Engineer: The target is the molybdopterin synthase sulfur carrier subunit from Cerasicoccus, and the binder is a nanobody of 117 residues.

Target sequence: MKSVTMLYFAQLSAQAGCAEERWETDVSSLQELFAELKQQHTWTLSLNKVRFARNDAFCAADESFDDGDVLAIMPPMSGG

Starting design: QVQLAESGGGLVQPGGSLRLSCSASGGNGVILTDGWYRQAPGKQRELVASIKNYDGVSTNYADSVKGRFTISRDNVEKRVYLEMNNLKPEDTAVYYCNARGLTSEYWGQGTQVTVSS

Structure prediction before any mutation:
Amino acid sequence: MKSVTMLYFAQLSAQAGCAEERWETDVSSLQELFAELKQQHTWTLSLNKVRFARNDAFCAADESFDDGDVLAIMPPMSGG
Amino acid sequence: QVQLAESGGGLVQPGGSLRLSCSASGGNGVILTDGWYRQAPGKQRELVASIKNYDGVSTNYADSVKGRFTISRDNVEKRVYLEMNNLKPEDTAVYYCNARGLTSEYWGQGTQVTVSS
Repeated sequence: MKSVTMLYFAQLSAQAGCAEERWETDVSSLQELFAELKQQHTWTLSLNKVRFARNDAFCAADESFDDGDVLAIMPPMSGG
Repeated sequence: QVQLAESGGGLVQPGGSLRLSCSASGGNGVILTDGWYRQAPGKQRELVASIKNYDGVSTNYADSVKGRFTISRDNVEKRVYLEMNNLKPEDTAVYYCNARGLTSEYWGQGTQVTVSS
């Protein structure tokens, strides 16, 4: 069981009803975590439309995360 | 790892204009909020303007600059700008760009703005 801080933006935060929450989970990858959150918050964006960040760095959906991490799910930005 | 560099400072007459630019480098860093701060001699560093990423366009300005300064961001060039119009002697300060990630905060080295007749 991992406990993480989740940060949400734009429509994801609106649909979740919060911009930040603590989340406990047993899944190992960000894509599995997204599936849990999408079900809970009834998110309409698909996995391929979001980007993940872990502790200040963008990361891939197949990466793992650790207990205590700060994770963000956001739309991709055009350019830098 | 994110590195910020300011440019565009200088000496200008009251009523004049300057455009400050801040470039960001450092690869895979996530930036949620960009901002400009300033510090005049003998005073505390103060927020001038900020712009949030990812929550729509959301800007905030210090009361002393509202209507005169405009913050903007070019996501393609990874630059943040501060357009300063109708400059006053009290705007004289070192201006710093600032960026905040999920857990980290980054600062530039600062650029001097001097408004003097």

How does the nanobody sit on the target?

Analyst: All structures and binding outcomes here are computed predictions, not measurements. Numbering runs sequentially along each chain, without an antibody scheme.

In CDR3, Leu102 lies against a hydrophobic strand patch of the target: Leu7, Ala53, Val70, Leu71 and Ala72. The binder's backbone from Leu102 to Ser104 hydrogen-bonds to the target's loop residue Asp56. In CDR1, Asn28 and Val30 form backbone hydrogen bonds with that same loop, while Leu32 touches the target's Phe9. CDR2 centres on Tyr54, which meets the target's Phe9, Met74 and Met77.

Engineer: What does S104M do in CDR3?

Analyst: Predicted binding is essentially unchanged. Serine hydrogen-bonds to the target's Asp56 through both backbone and side chain. Methionine keeps the backbone bond and simply rests against Asp56, so the hydroxyl appears dispensable. The starting sequence remains the working design.

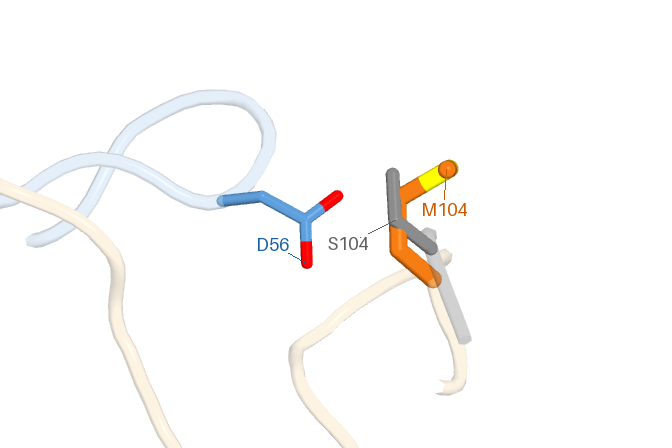
S104M beside the target's Asp56, with the old side chain gray, the new one orange and target residues blue. The close-ups each come from a single predicted structure, whose polar contacts are dashed; a bond that most other predictions lack is treated as absent in the text.

Engineer: And its neighbour, with T103I?

Analyst: This improves predicted binding. Threonine hydrogen-bonds to the target's Asp56 and touches Val70. Isoleucine gives up the side-chain bond, keeps the backbone one, and fits against the target's Asn55, Asp56 and Val70. It is branched like threonine but wholly nonpolar, which probably suits the edge of the hydrophobic patch. The mutant becomes the working design.

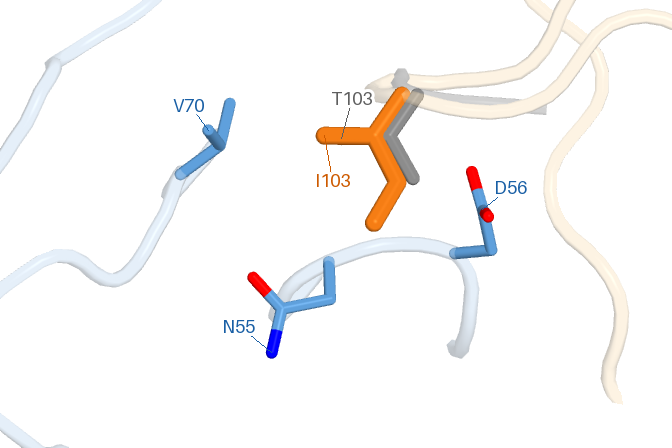
T103I with the target's Asn55, Asp56 and Val70.

Engineer: What about Y106V, further along CDR3?

Analyst: There is no real change in predicted binding. Tyrosine only grazes the target's Asp56, and valine makes no consistent contact, so the ring seems to contribute little. Tyr106 stays.

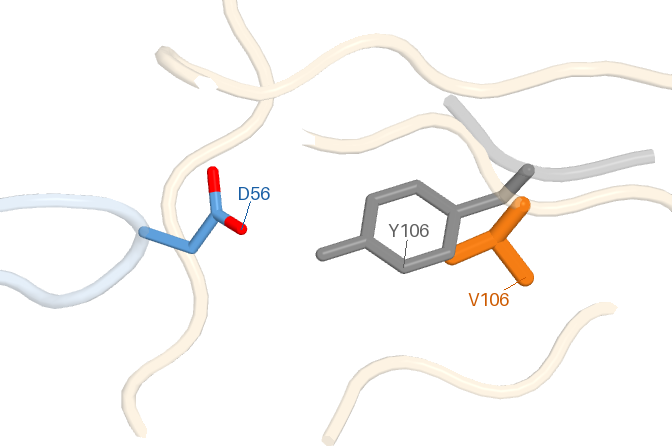
Y106V and the target's Asp56.

Engineer: L102Y puts an aromatic ring on the strand patch. How does it fare?

Analyst: Predicted binding is reduced. Tyrosine retains the target's Leu7, Val70 and Ala72 and adds a hydrogen bond to the backbone of Asp56, but loses leucine's contacts with Ala53 and Leu71. The binder's Ile103 also comes off the target's Val70. The larger, flat ring likely fits less well, and the extra bond does not compensate. Leucine is retained.

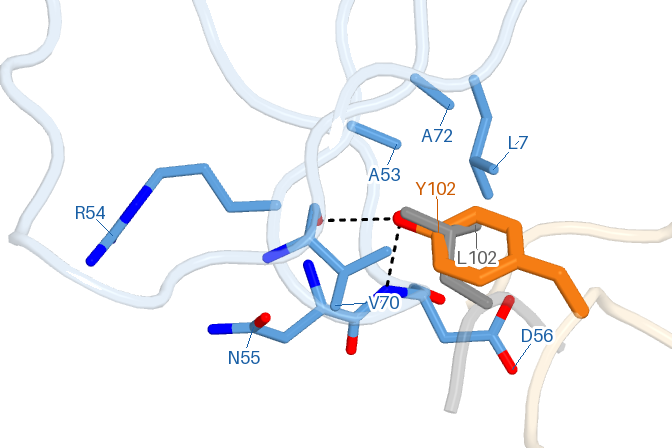
L102Y among the target's Leu7, Ala53, Arg54, Asn55, Asp56, Val70 and Ala72.

Engineer: What happens with I103H?

Analyst: Predicted binding is sharply reduced. Isoleucine nestles against the target's Asn55, Asp56 and Val70, whereas the histidine mutant has no reliable placement on the target, leaving no new contacts to read. A polar ring may be a poor match for that spot. The working design keeps isoleucine.

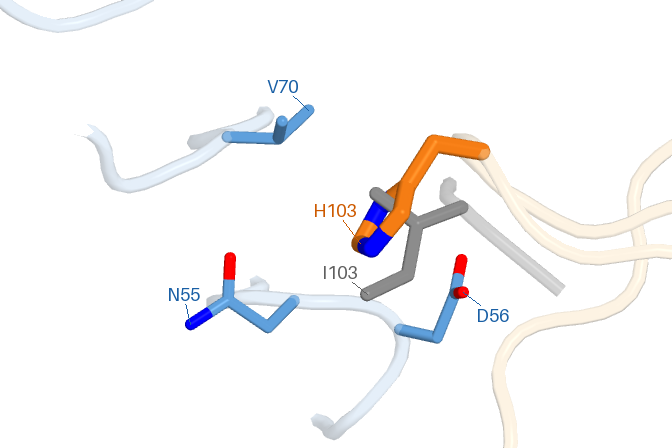
I103H with the target's Asn55, Asp56 and Val70.

Engineer: How does L102I compare, swapping leucine for its isomer?

Analyst: It reduces predicted binding. Isoleucine still touches the target's Asn55, Val70 and Ala72 and keeps the backbone bond to Asp56, but no longer reaches Leu7, Ala53 or Leu71. Its branch sits closer to the backbone, which plausibly stops it from filling the patch as leucine does. Leu102 stays.

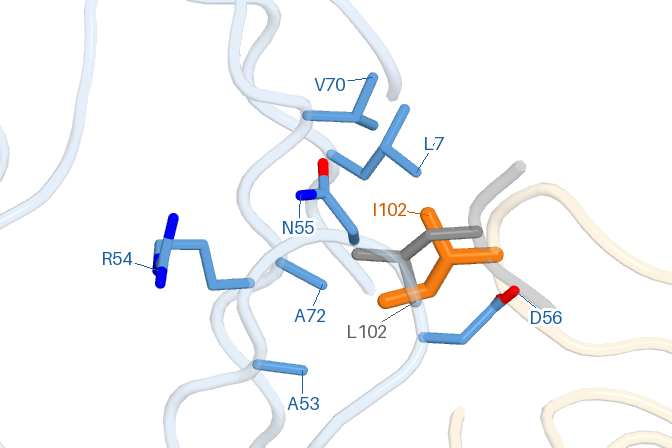
L102I against the target's Leu7, Ala53, Arg54, Asn55, Asp56, Val70 and Ala72.

Engineer: And I103F?

Analyst: Predicted binding is greatly reduced, and no dependable bound arrangement emerges. Phenylalanine is hydrophobic, so polarity alone cannot account for both this and the histidine result. The likelier reading is that the space by the target's Asn55 and Val70 accepts a compact branched side chain but not a ring. The substitution is dropped.

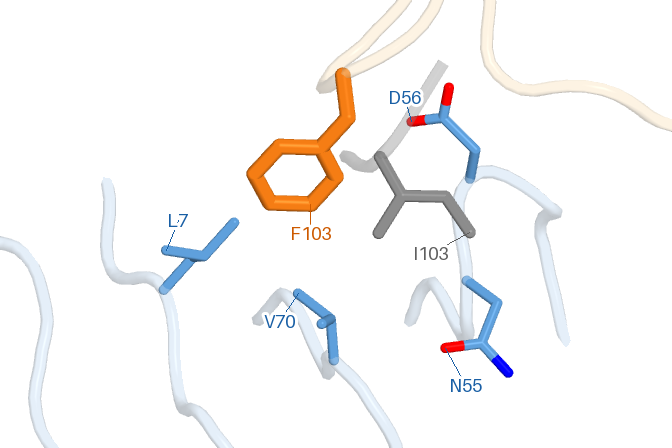
I103F with the target's Leu7, Asn55, Asp56 and Val70.

Engineer: Over in CDR1, what is the effect of L32S?

Analyst: The mutant shows reduced predicted binding. Serine still touches the target's Phe9, as leucine does, but a small polar group offers an aromatic ring little nonpolar surface. The binder's Leu102 also loses the target's Val70 and Leu71, suggesting a knock-on effect on CDR3. The working design is unaltered.

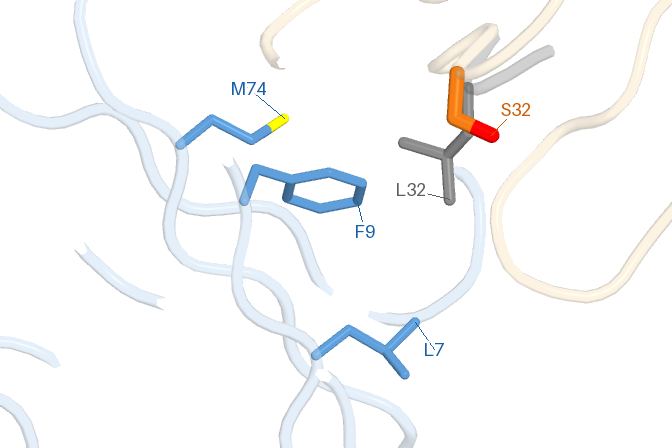
L32S near the target's Leu7, Phe9 and Met74.

Engineer: And L32V at the same position?

Analyst: Predicted binding is about the same. Valine keeps the contact with the target's Phe9, and the binder's Leu102 loses only Leu71. Taken with serine, this suggests that hydrophobic character matters more here than exact length. With nothing gained, Leu32 stays.

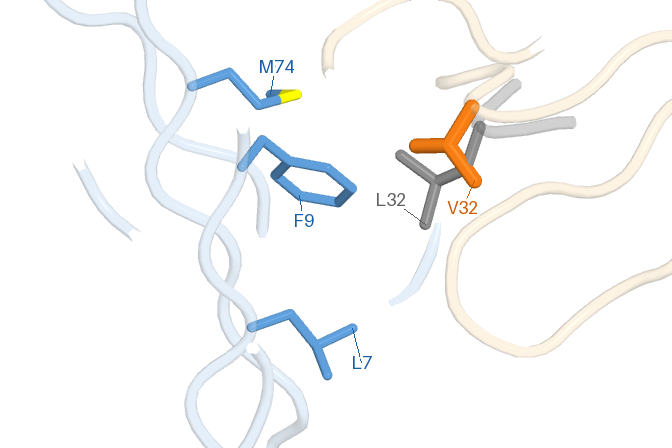
L32V near the target's Leu7, Phe9 and Met74.

Engineer: What does G29A do, also in CDR1?

Analyst: Predicted binding is improved, though the contacts do not show why: glycine and alanine both merely brush the target's Asp56 and Phe58. Alanine restricts the backbone more, so it might steady the stretch between the binder's Asn28 and Val30, which both bond to the target's loop. G29A joins the working design.

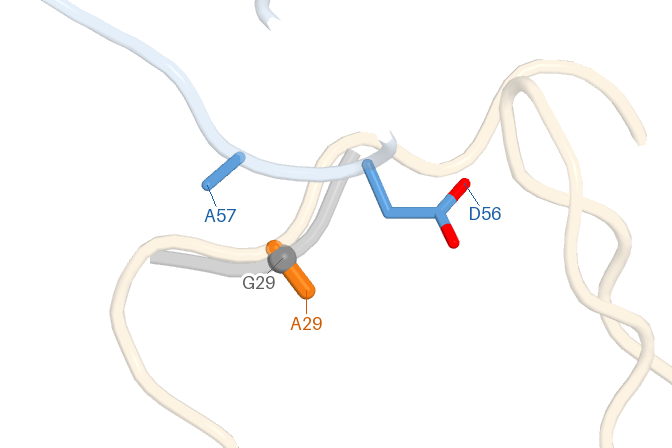
G29A beside the target's Asp56 and Ala57.

Engineer: What comes of G56D+S58P+G101L+S104A, spanning CDR2 and CDR3?

Analyst: Together they improve predicted binding. In CDR3, Leu101 leans on the target's Asp56, which glycine hardly reached, and Ala104 keeps the backbone bond to that residue without serine's hydroxyl.

In CDR2, the binder's Gly56 has a backbone bond to the target's Ser78, while its replacement aspartate only skims the target's Ala10. The binder's Asp55 takes over the Ser78 bond and lets go of the target's Phe9 and Ala10. Neither serine nor proline at binder position 58 makes steady contact. Added packing or stiffer loops could be responsible, but no single substitution can be credited. All four are carried forward.

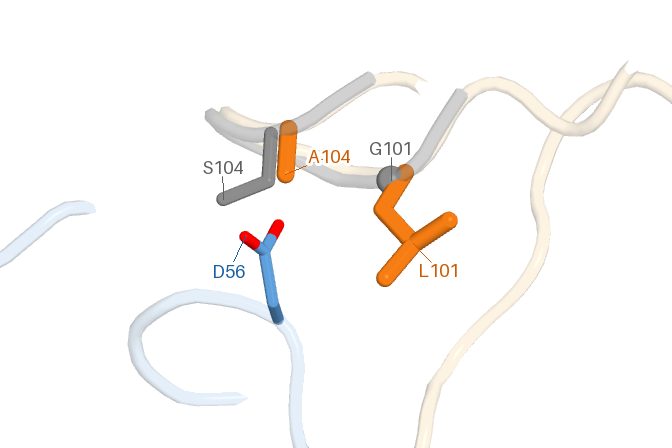
The S104A and G101L substitutions around the target's Asp56.

Engineer: V30I adds a methyl group in CDR1. What follows?

Analyst: Predicted binding is reduced. Isoleucine meets the same target residues as valine, namely Ala53, Asp56, Ala57, Phe58 and Met74, and keeps the backbone bond to Asp56. Further away, the binder's Asp55 loses its bond to the target's Ser78, and framework Asn75 gains contact with the target's Gly79. The extra bulk may nudge the binder in a snug site, but the contacts offer no clear cause. Valine stays.

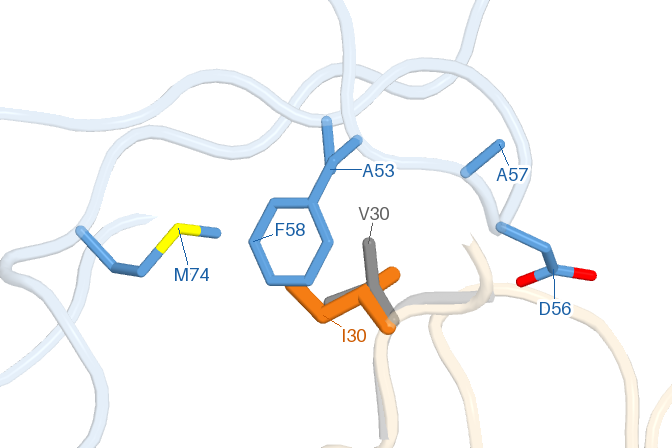
V30I among the target's Ala53, Asp56, Ala57, Phe58 and Met74.

Engineer: How about N53F in CDR2?

Analyst: It leaves predicted binding practically unchanged. Both side chains lie against the target's Met77. The binder's Tyr54 gains packing and a hydrogen bond with the target's Pro75, while the binder's Asp55 loses Ser78 and its Asn75 loses Met77. These shifts may cancel out, and the working design keeps Asn53.

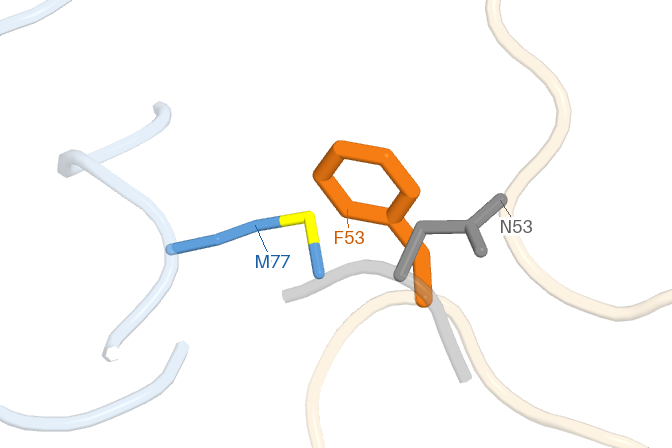
N53F beside the target's Met77.

Engineer: What does L102I do now that its neighbours have changed?

Analyst: Once again, predicted binding is reduced. This time isoleucine touches the target's Leu7, Asn55 and Val70 but misses Ala53, Leu71 and Ala72, and the binder's Ile103 slips off Val70. Both isoleucine mutants and the tyrosine mutant lose the target's Ala53 and Leu71, which points to leucine's shape as its advantage. Leucine is kept.

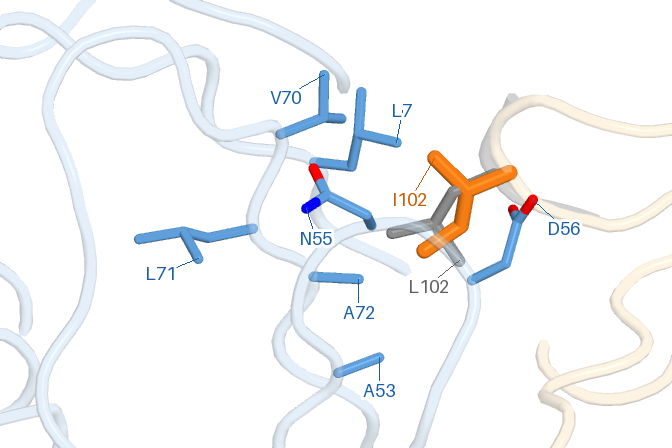
L102I with the target's Leu7, Ala53, Asn55, Asp56, Val70, Leu71 and Ala72.

Engineer: And A29P in CDR1?

Analyst: Proline reduces predicted binding. Like alanine, it makes only glancing contact with the target's loop, but the binder's neighbouring Asn28 loses its hydrogen bonds and packing with the target's Phe58. Proline's ring probably forces a backbone shape that pulls Asn28 away, so the kind of stiffening seems to matter. Ala29 remains.

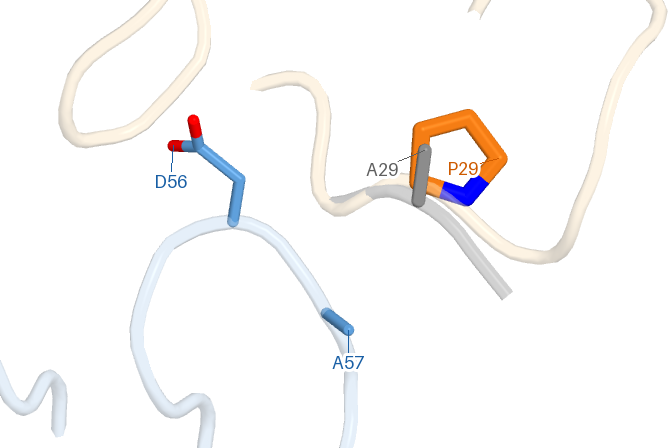
A29P beside the target's Asp56 and Ala57.

Engineer: How does V30M+L101I+L102T+A104V fare?

Analyst: Predicted binding is heavily reduced, and the mutant cannot be placed on the target with confidence. The substitutions replace the binder's Val30 against the target's loop, Leu102 on the strand patch, and Leu101 and Ala104 beside the target's Asp56. Methionine is longer than valine, and all three CDR3 replacements branch close to the backbone, but this mutant cannot separate their effects. None is adopted.

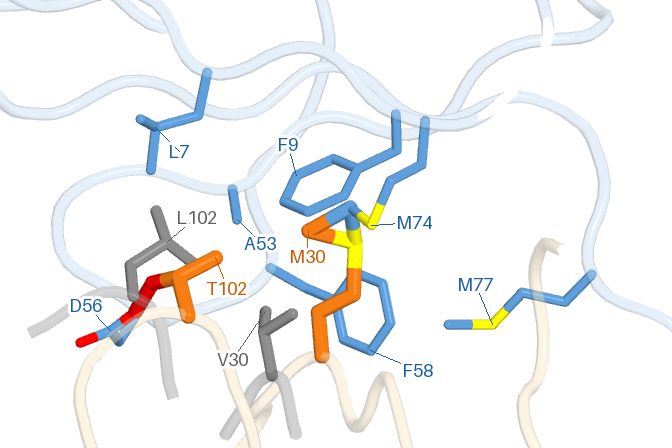
V30M and L102T with the target's Leu7, Phe9, Ala53, Asp56, Phe58, Met74 and Met77.

Engineer: What about L101I alone?

Analyst: Predicted binding is again greatly reduced, with no trustworthy bound structure. Leucine rests only on the target's Asp56, so its contacts hardly explain an effect this large. Glycine and leucine are both tolerated, and isoleucine's early branch may distort the CDR3 backbone that bonds to Asp56. This substitution could by itself account for the previous result, leaving the other three unjudged. Leu101 stays.

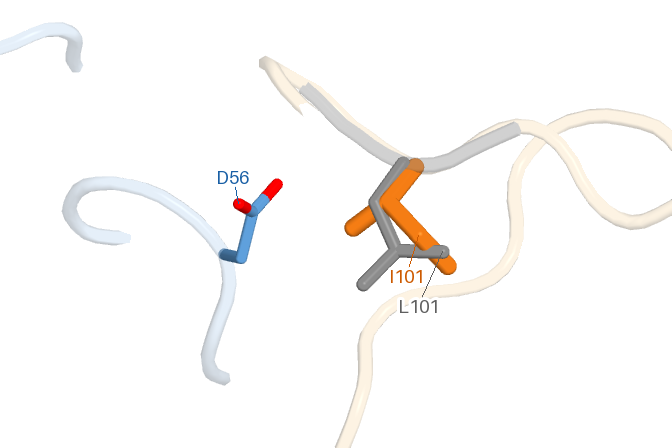
L101I beside the target's Asp56.

Engineer: And K52N in CDR2?

Analyst: Predicted binding is effectively unchanged. Lysine has no lasting target contact, and asparagine just grazes the target's Ser78. The binder's Asp55 regains its bond to the backbone of the target's Ala10, without evident benefit. Lys52 is retained.

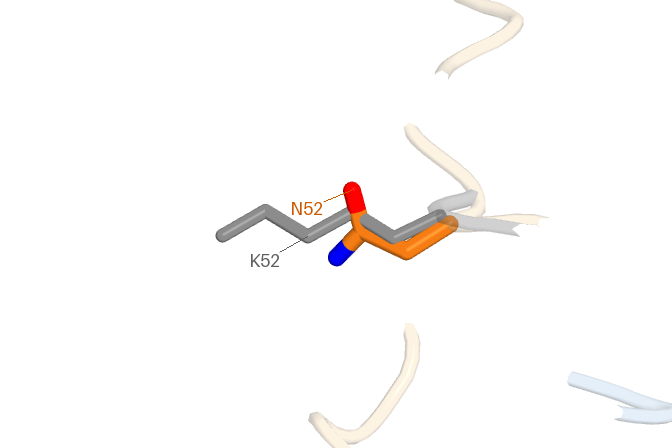
K52N, with no target residue close enough to be drawn.

Engineer: Which design is best overall?

Analyst: The one carrying G29A+G56D+S58P+G101L+T103I+S104A. Its predicted binding is greatly improved over the start, although the modelled interface is only moderately confident.

Final design: QVQLAESGGGLVQPGGSLRLSCSASGGNAVILTDGWYRQAPGKQRELVASIKNYDDVPTNYADSVKGRFTISRDNVEKRVYLEMNNLKPEDTAVYYCNARLLIAEYWGQGTQVTVSS

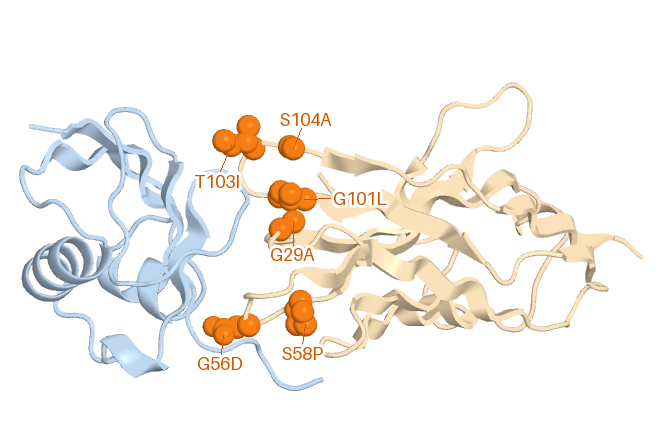
The whole final complex, with the target pale blue, the binder pale orange and side chains that differ from the start as orange spheres.

Engineer: So what does this target want from a binder?

Analyst: The predictions favor precisely shaped aliphatic side chains around backbone hydrogen bonds to the target's Asp56 and Phe58. In CDR3, that means leucine at 102 to cover the strand patch and isoleucine at 103 beside the target's Val70. Position 104 needs no hydroxyl, and leucine at 101 is supported only as part of a combination.

In CDR1, they favor Asn28 against the target's Phe58, alanine at 29, valine at 30, and leucine or valine at 32 against the target's Phe9. In CDR2, Tyr54 covers the target's Phe9, Met74 and Met77 but is never varied, while binder positions 52 and 53 look tolerant, as does 106 in CDR3.

Above all, the predictions argue against rings at binder position 103 and isoleucine at 101. They also disfavor tyrosine or isoleucine at 102, proline at 29, isoleucine at 30 and serine at 32. On this surface, fit appears to count for more than extra bulk or an extra side-chain hydrogen bond.